# Side chains at a minibinder interface with a YokE-like PH domain

The starting design is a 73-residue minibinder set against the YokE-like PH domain-containing protein of Streptococcus merionis.

Target sequence: MAIFGNDASNKIDISPLFETHLTEQTFTLENGTKIFYLSKSLLRIQTLNRHGQVKHEEIIVLKQLNAYAITKNILYFKLANGSDSLMLGSEMLNFAPEDIPTIARLRQALDKALSDL

Starting design: SLSLEEIYRLLDSGEAVLVSKKGDTSYYERRDGDVVAILVVTKNGDSIPSIDLIIFDEDDDPEEVEKTLKKLQ

Structure prediction before any mutation:
């Protein structure tokens, strides 16, 4: 409860991010090393090491997603509030050619989620 | 090693150390043996914050860990 700042009026409870009642669609890339979990309000992006352990997780609040784009090998996110995506750069994720069908399904699901906001 | 849920709970319980704050973005660190967890939290007013979690362990190069920590500050 006291992780976020010293002002009680500014404290943020992050436990709602982990409520198990959220419905998520799963998109697995790069032979299981990168996994996207998409709900109605959140996109969670996990990067796993060779042992299957999470090394990085970014949680994007869809209402804060300003734009995204897909090039031949890059998935790009631009957030409205300018938050830093510190390990991947603020805006880019690489994907392999063999992931293109999954990225296409992710794009369709993401477009629907954004449309329903 | 700790599970992802345990890492988030330790950070939420106040055992994380605030490393720096820049505007609405706060950087927290939790060390447990060779494991270093970094939580980057950006406030979005009254809505759910944006979160970036980075985990280093014994397999990671200590120099890259320190380079990353310096970059975050």
């Amino acid at each position: 409860m006291a992780i976020f700042g010293n002002d009680a009026s500014n404290k943020i409870d992050i436990s709602p991010l982990f409520e198990t009642h959220l419905t998520e669609q799963t998109f697995t890339l790069e032979n299981g090393t990168k996994i996207f979990y998409l709900s109605k309000s959140l996109l969670r992006i996990q990067t796993l090491n060779r042992h299957g352990q999470v090394k990085h997780e970014e949680i994007i609040v869809l209402k804060q997603l300003n734009a995204y784009a897909i090039t031949k090998n890059i998935l790009y996110f631009k957030l409205a509030n300018g938050s830093d995506s510190l390990m991947l750069g603020s805006e880019m994720l690489n994907f392999a050619p063999e992931d293109i069908p999954t990225i296409a399904r992710l794009r369709q699901a993401l477009d629907k989620a954004l449309s329903d906001l | 090693s700790l599970s992802l849920e345990e890492i988030y709970r330790l950070l939420d319980s106040g055992e994380a150390v605030l490393v720096s704050k820049k505007g609405d973005t706060s950087y927290y660190e939790r060390r447990d043996g060779d494991v270093v967890a970094i939580l980057v939290v950006t406030k979005n007013g009254d809505s759910i914050p944006s979160i970036d979690l980075i985990i280093f362990d014994e397999d990671d190069d200590p120099e890259e860990v320190e380079k990353t920590l310096k970059k975050l500050q």

The binder's fourth strand pairs with a target strand, its Ile51, Leu53 and Ile55 making backbone hydrogen bonds to target Ile59, Glu57 and Lys55. Its first helix lies against target Ile3, Ile14, Phe18 and Val54, while its Asp57 and Asp60 form salt bridges with target Lys55.

All structures and outcomes here come from computation, not from laboratory measurement. Every substitution is in the binder, and each mutant is built from and compared with the best design so far, called the working design.

## 1. p.Ser50Ala

Ser50, in the fourth strand, only grazes target Ile59, Val61 and Asn81. Removing its hydroxyl is computed to be unfavorable. The mutant cannot be placed reliably on the target, and such light contacts do not explain why.

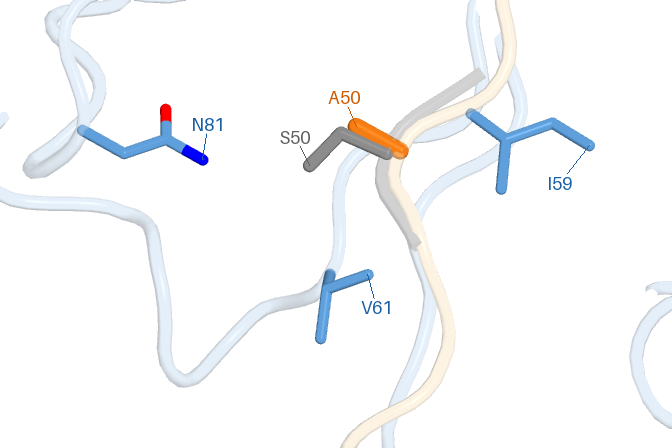
p.Ser50Ala overlaid on the earlier pose, with the old side chain gray, the new one orange, and target Ile59, Val61 and Asn81 blue. Each close-up shows one of several predicted models, with close polar atoms joined by dashes; the text counts only contacts that most of the models share.

## 2. p.Leu11Ala and p.Asp12Ala

In the first helix, Leu11 brushes target Ile3, while Asp12 rests against target Ile3 and Ile14, near the like charge of target Asp13. With both shortened, the modelled interface deteriorates, and its geometry becomes uncertain. Lost packing may outweigh any relief of repulsion.

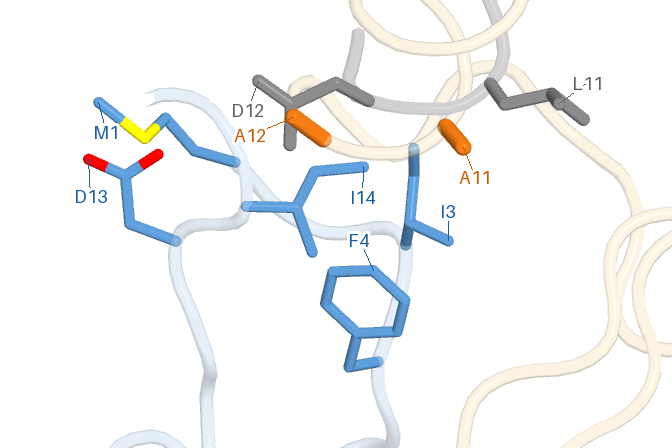
p.Leu11Ala and p.Asp12Ala overlaid on the earlier pose, near target Ile3, Asp13 and Ile14.

## 3. p.Leu11Ala and p.Asp12Tyr

Leu11 is again trimmed, while Asp12, beside target Ile3 and Ile14, becomes aromatic. This mutant is much less likely to bind, by the model, and has no dependable pose. Since only position 12 differs from the previous mutant, a bulky ring seems to suit it less than alanine does.

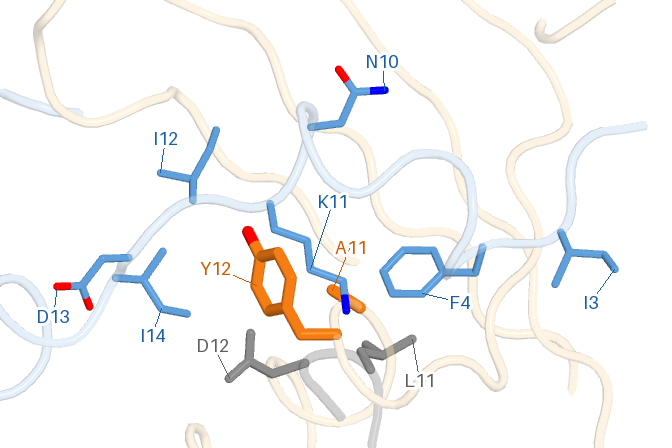
p.Leu11Ala and p.Asp12Tyr with target Ile3, Ile12, Asp13 and Ile14.

## 4. p.Tyr8Asn and p.Thr68Ile

Tyr8, in the first helix, leans on target Phe18 and hydrogen-bonds to target Glu57; Thr68, in the second, skims target Met87. The predicted effect is negative, with no clear placement. Asparagine probably cannot replace the ring's reach and surface, though Ile68 may also contribute.

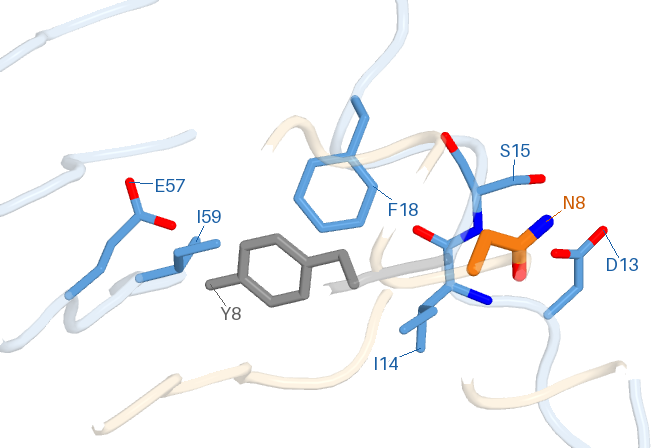
p.Tyr8Asn overlaid on the earlier pose, near target Phe18 and Glu57.

## 5. p.Asp12Gln and p.Asn44Asp

Asp12 still sits close to target Asp13, and Asn44, in the third strand, lies against target Gln64. The modelled interface improves greatly, and this mutant becomes the working design.

Gln12 hydrogen-bonds to the backbone of target Ile14 and Ser15 and packs against Ile14. Asp44 now meets target Asn81, and binder Leu39 gains contact with target Ile12. Trading a repelled charge for a neutral amide plausibly helps, but the credit cannot be divided between the substitutions.

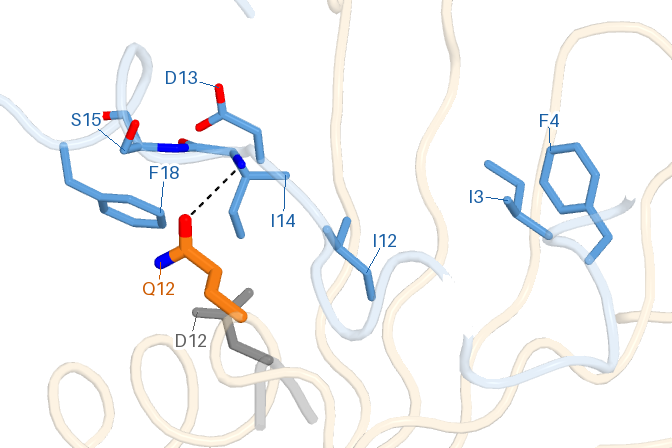
p.Asp12Gln with target Asp13, Ile14 and Ser15.

## 6. p.Gln12Lys

Lysine replaces the glutamine bonded to the backbone of target Ile14 and Ser15. The modelled interaction gets weaker. Lys12 touches target Ile14 and Phe18 but makes neither hydrogen bond, and binder Tyr8 loses contact with target Ile14. Backbone bonding appears more useful here than a charge opposite to target Asp13.

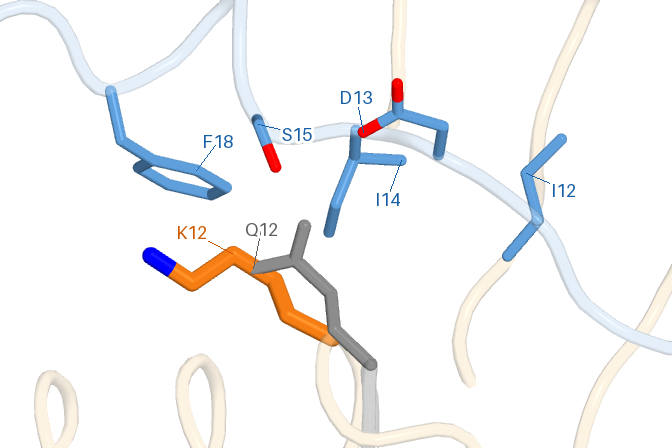
p.Gln12Lys with target Ile14, Ser15 and Phe18.

## 7. p.Ser50Gly

Ser50 now lies loosely beside target Ile59, Ile60 and Leu79. Deleting its side chain is computed to be about neutral, so serine stays. Gly50 has the same faint contacts; binder Val40 and Asp52 pick up target Met87, and Asp52 stops packing against target His56. The hydroxyl seems dispensable in this background, leaving the earlier alanine result unexplained.

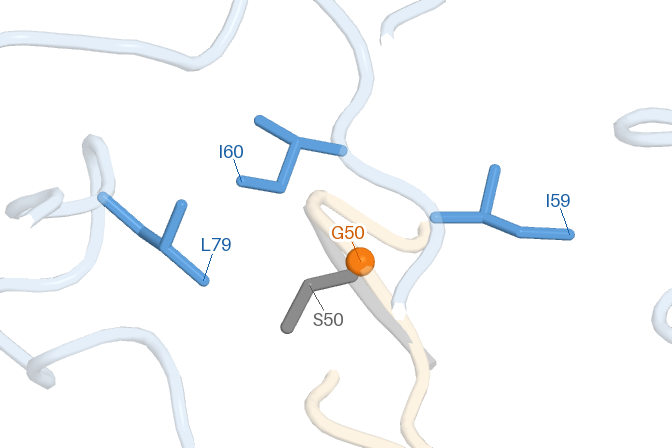
p.Ser50Gly with target Ile59, Ile60 and Leu79.

## 8. p.Leu53Lys

Leu53, in the fourth strand, pairs with target Glu57 through its backbone. The predicted effect of lysine is strongly negative, and no reliable pose emerges. Lysine could make the same backbone bond, so the leucine side chain may matter for holding the binder's own strand in place.

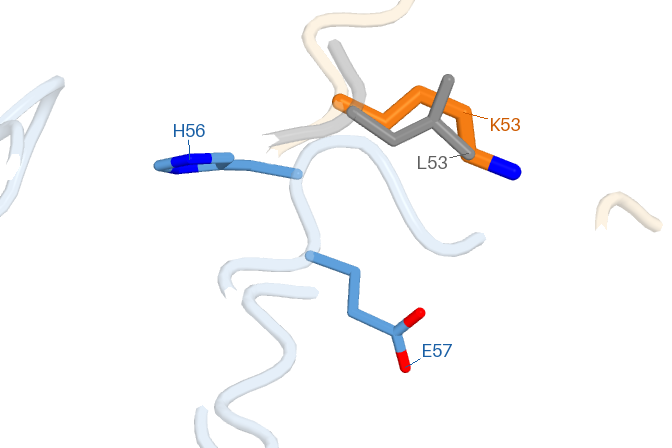
p.Leu53Lys overlaid on the earlier pose, near target His56 and Glu57.

## 9. p.Thr42Asn

Thr42, in the third strand, rests on target Leu79. With asparagine the binder is more likely to bind, by the model, and the substitution joins the working design. Asn42 hydrogen-bonds to target Asn81 and Ser83. Its amide, able both to donate and to accept, probably matches this polar loop better than threonine does.

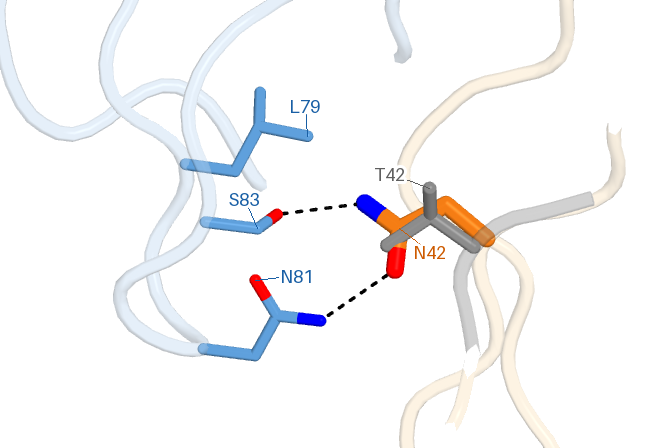
p.Thr42Asn with target Leu79, Asn81 and Ser83.

## 10. p.Tyr8Val and p.Tyr28Val

Tyr8 covers target Ile14 and Phe18 and bonds to target Glu57, while Tyr28, in the second strand, contacts target Ile12. The modelled interface deteriorates sharply, leaving the placement uncertain. Valine keeps hydrophobic character but lacks tyrosine's length and hydroxyl, which could matter at either site.

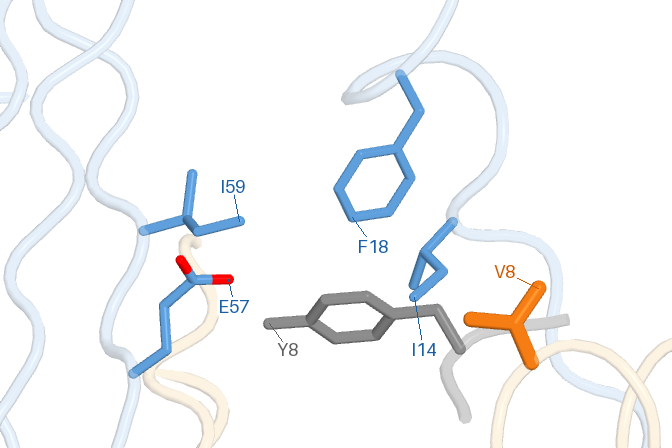
p.Tyr8Val overlaid on the earlier pose, near target Ile14, Phe18 and Glu57.

## 11. p.Tyr28Val and p.Leu53Ala

This mutant shrinks both Tyr28, against target Ile12, and Leu53, paired with target Glu57. The combination is computed to be highly unfavorable and yields no trustworthy pose. A structural role for Leu53 would fit both this and the lysine result, but losing the ring at 28 could also be responsible.

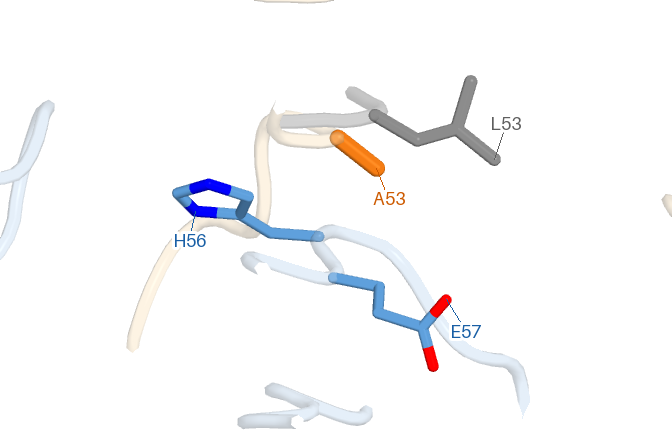
p.Leu53Ala overlaid on the earlier pose, near target His56 and Glu57.

## 12. p.Ser50Tyr and p.Ile51Tyr

Ser50 now contacts target Ile60. Ile51 nestles among target Ile14, Leu17 and Ile59 and pairs with the Ile59 backbone. With tyrosine at both, the modelled interaction gets much weaker and the pose is doubtful. One or both rings may be too large for the closely paired strands.

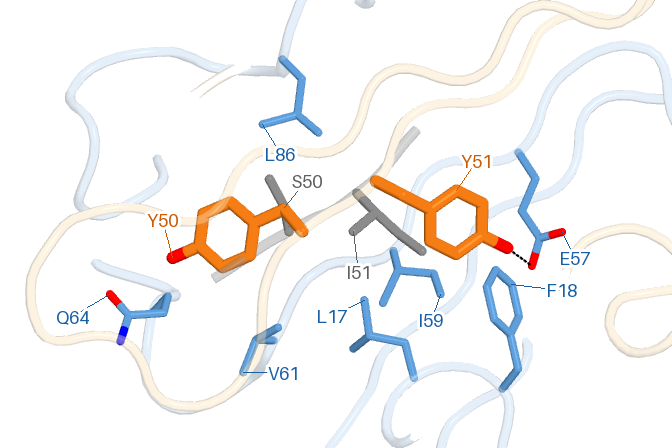
p.Ser50Tyr and p.Ile51Tyr with target Leu17, Phe18, Ile59 and Val61.

## 13. p.Leu10Phe

Leu10, in the first helix, has no persistent contact with the target. Phenylalanine makes the binder far less likely to bind, by the model. Phe10 also stays clear of the target, yet binder Gln12 loses its bond to target Ser15, and binder Val41 replaces Leu39 against target Ile12. The ring may act indirectly by shifting the helix.

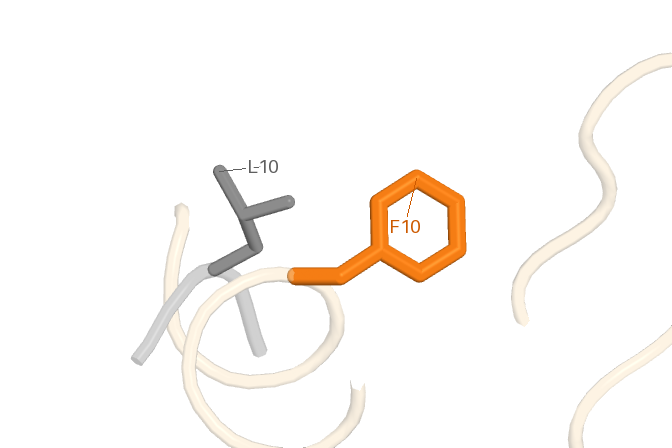
p.Leu10Phe, with no target residue near enough to draw.

## 14. p.Ile54Ser

Ile54, in the fourth strand, lies against target His56. Serine has a large negative predicted effect. Ser54 only skims target Lys55, His56 and Leu88; binder Lys43 loses its backbone bond to target Asn81, and binder Asp52 its packing against target Glu58. Isoleucine probably supplies both nonpolar surface and a strand-favoring shape.

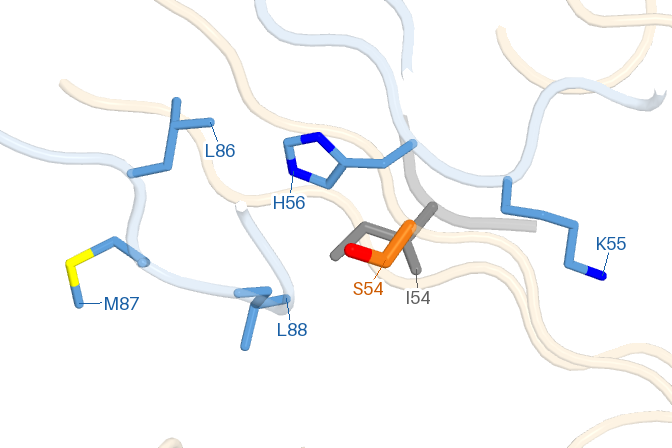
p.Ile54Ser with target Lys55, His56 and Leu88.

## 15. p.Pro49Ala

Pro49, early in the fourth strand, has a backbone bond to target Val61 and touches target Gln64 and Leu79. The modelled interaction gets stronger, and alanine enters the working design. Ala49 keeps the Val61 bond and the Gln64 contact but no longer packs against Leu79. With no contact gained, the benefit may come from freeing the backbone of proline's constraint.

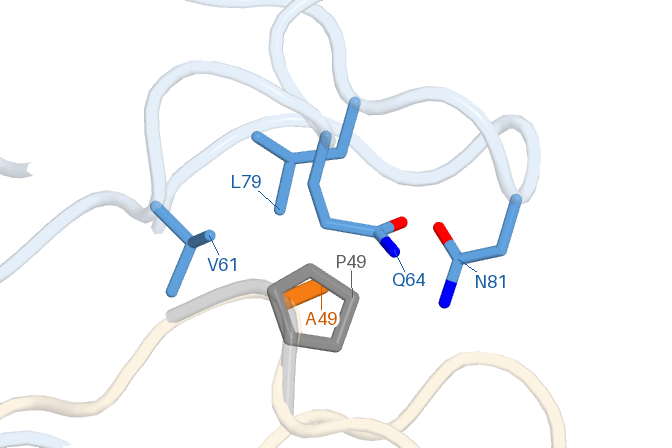
p.Pro49Ala with target Val61, Gln64 and Leu79.

## 16. p.Ile51Val

Valine takes one carbon from Ile51, which sits among target Ile14, Leu17 and Ile59. The modelled interface is essentially unchanged, and isoleucine is retained. Val51 stops packing against Ile59 but keeps the other contacts and the backbone bond, while binder Leu4 gains target Glu57. Either branched side chain seems adequate.

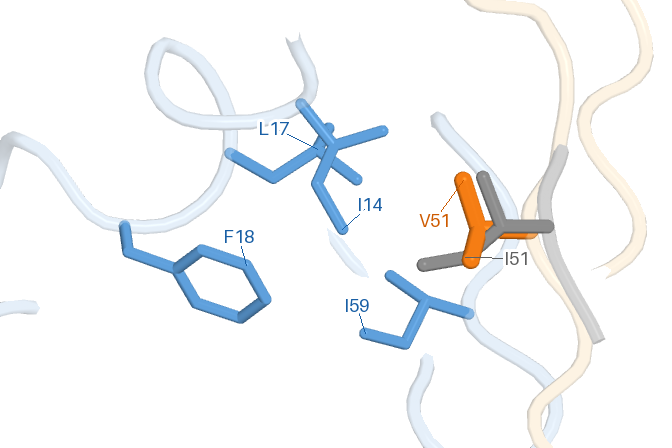
p.Ile51Val with target Ile14, Leu17 and Ile59.

## 17. p.Tyr28Lys and p.Asp44Thr

Tyr28 rests on target Ile12, and Asp44 on target Asn81. Together these substitutions are computed to be very unfavorable. Thr44 keeps Asn81 and adds a hydrogen bond to target Gln64, but Lys28 hardly reaches Ile12. Binder Val41 again replaces Leu39 there, and binder Gln12 loses its bond to target Ser15. Disturbed packing around Ile12 is a plausible cause, though neither substitution is tested alone.

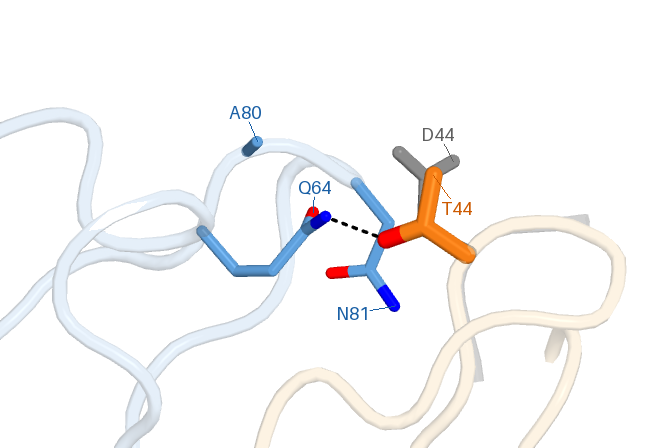
p.Asp44Thr with target Gln64, Ala80 and Asn81.

## 18. p.Leu18Lys and p.Ile55Leu

Leu18, in the first strand, brushes target Ser9 and Asn10; Ile55, in the fourth, bonds through its backbone to target Lys55. The predicted effect is negative. Lys18 gains a backbone hydrogen bond to Asn10, and Leu55 keeps its bonds while adding packing against Lys55. These contacts do not account for the decline.

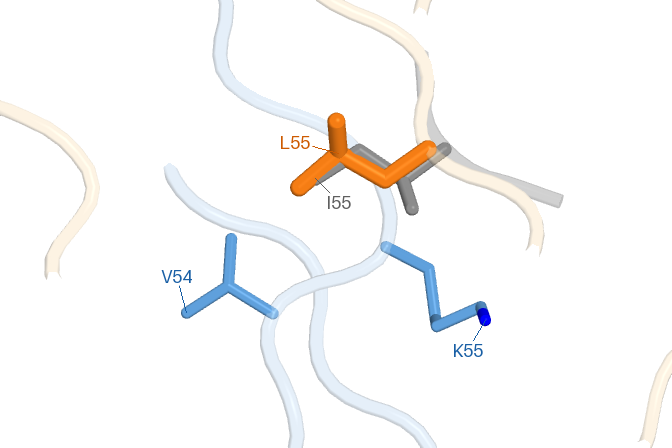
p.Ile55Leu with target Val54 and Lys55.

## 19. p.Asp57Tyr

Asp57, in a loop, forms a salt bridge with target Lys55. Tyrosine is about as likely to bind, by the model, so aspartate remains. Tyr57 lies against target Gln53 and Val54 and bonds to the Val54 backbone, while binder Asp59 bonds to target His51. Both salt bridges to Lys55 disappear, as does one of its bonds with binder Ile55. Gains and losses apparently cancel.

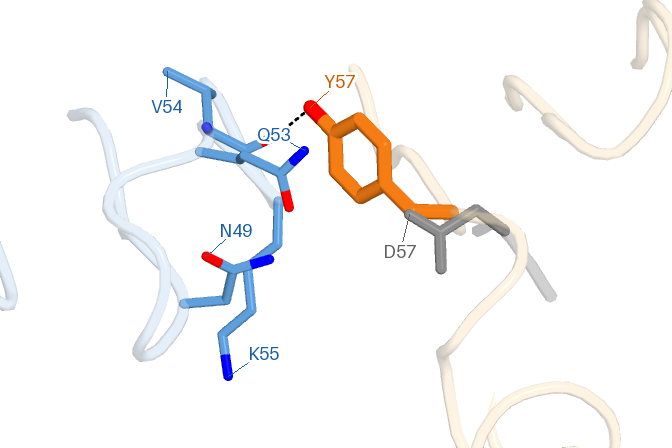
p.Asp57Tyr with target Gln53, Val54 and Lys55.

## What the predictions favor

The best design carries p.Asp12Gln, p.Thr42Asn, p.Asn44Asp and p.Pro49Ala. Its interface is confidently modelled, and it is predicted to be much more likely to bind than the starting design.

Final design: SLSLEEIYRLLQSGEAVLVSKKGDTSYYERRDGDVVAILVVNKDGDSIASIDLIIFDEDDDPEEVEKTLKKLQ

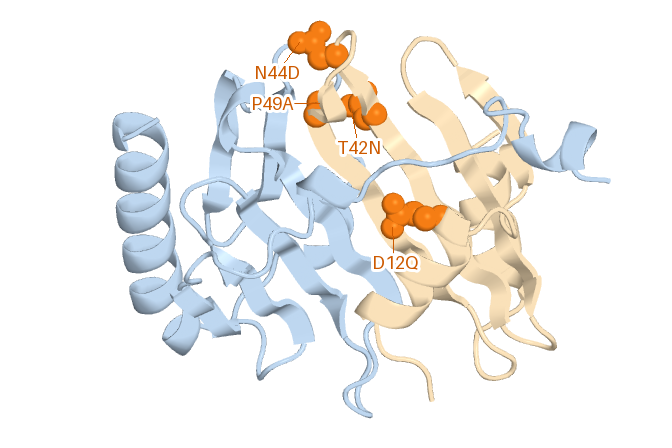
The final complex, with the target pale blue, the binder pale orange, and side chains that differ from the start as orange spheres.

The predictions favor a binder strand, positions 49 to 55, paired with target Lys55 through Val61. Along it, they prefer alanine to proline at 49, serine or glycine at 50, isoleucine or valine at 51, leucine at 53 and isoleucine at 54. Beyond it, position 57 accepts either a salt bridge or aromatic packing.

Target Ile12, Ile14, Leu17 and Phe18 form a nonpolar surface covered by binder Tyr8, Tyr28, Leu39, Ile48 and Ile51. Keeping both tyrosines looks prudent, although each was replaced only alongside another substitution. At polar sites the predictions favor neutral amides: Gln12 for the backbone of target Ile14 and Ser15, and Asn42 for target Asn81 and Ser83. Asp44 lies beside that same loop, but its own contribution is unresolved.

The models argue against lysine at 12 or 53, alanine at 50, serine at 54, and adjacent tyrosines at 50 and 51. They also disfavor phenylalanine at 10, where a side chain away from the target appears to disturb the contacts of its neighbors.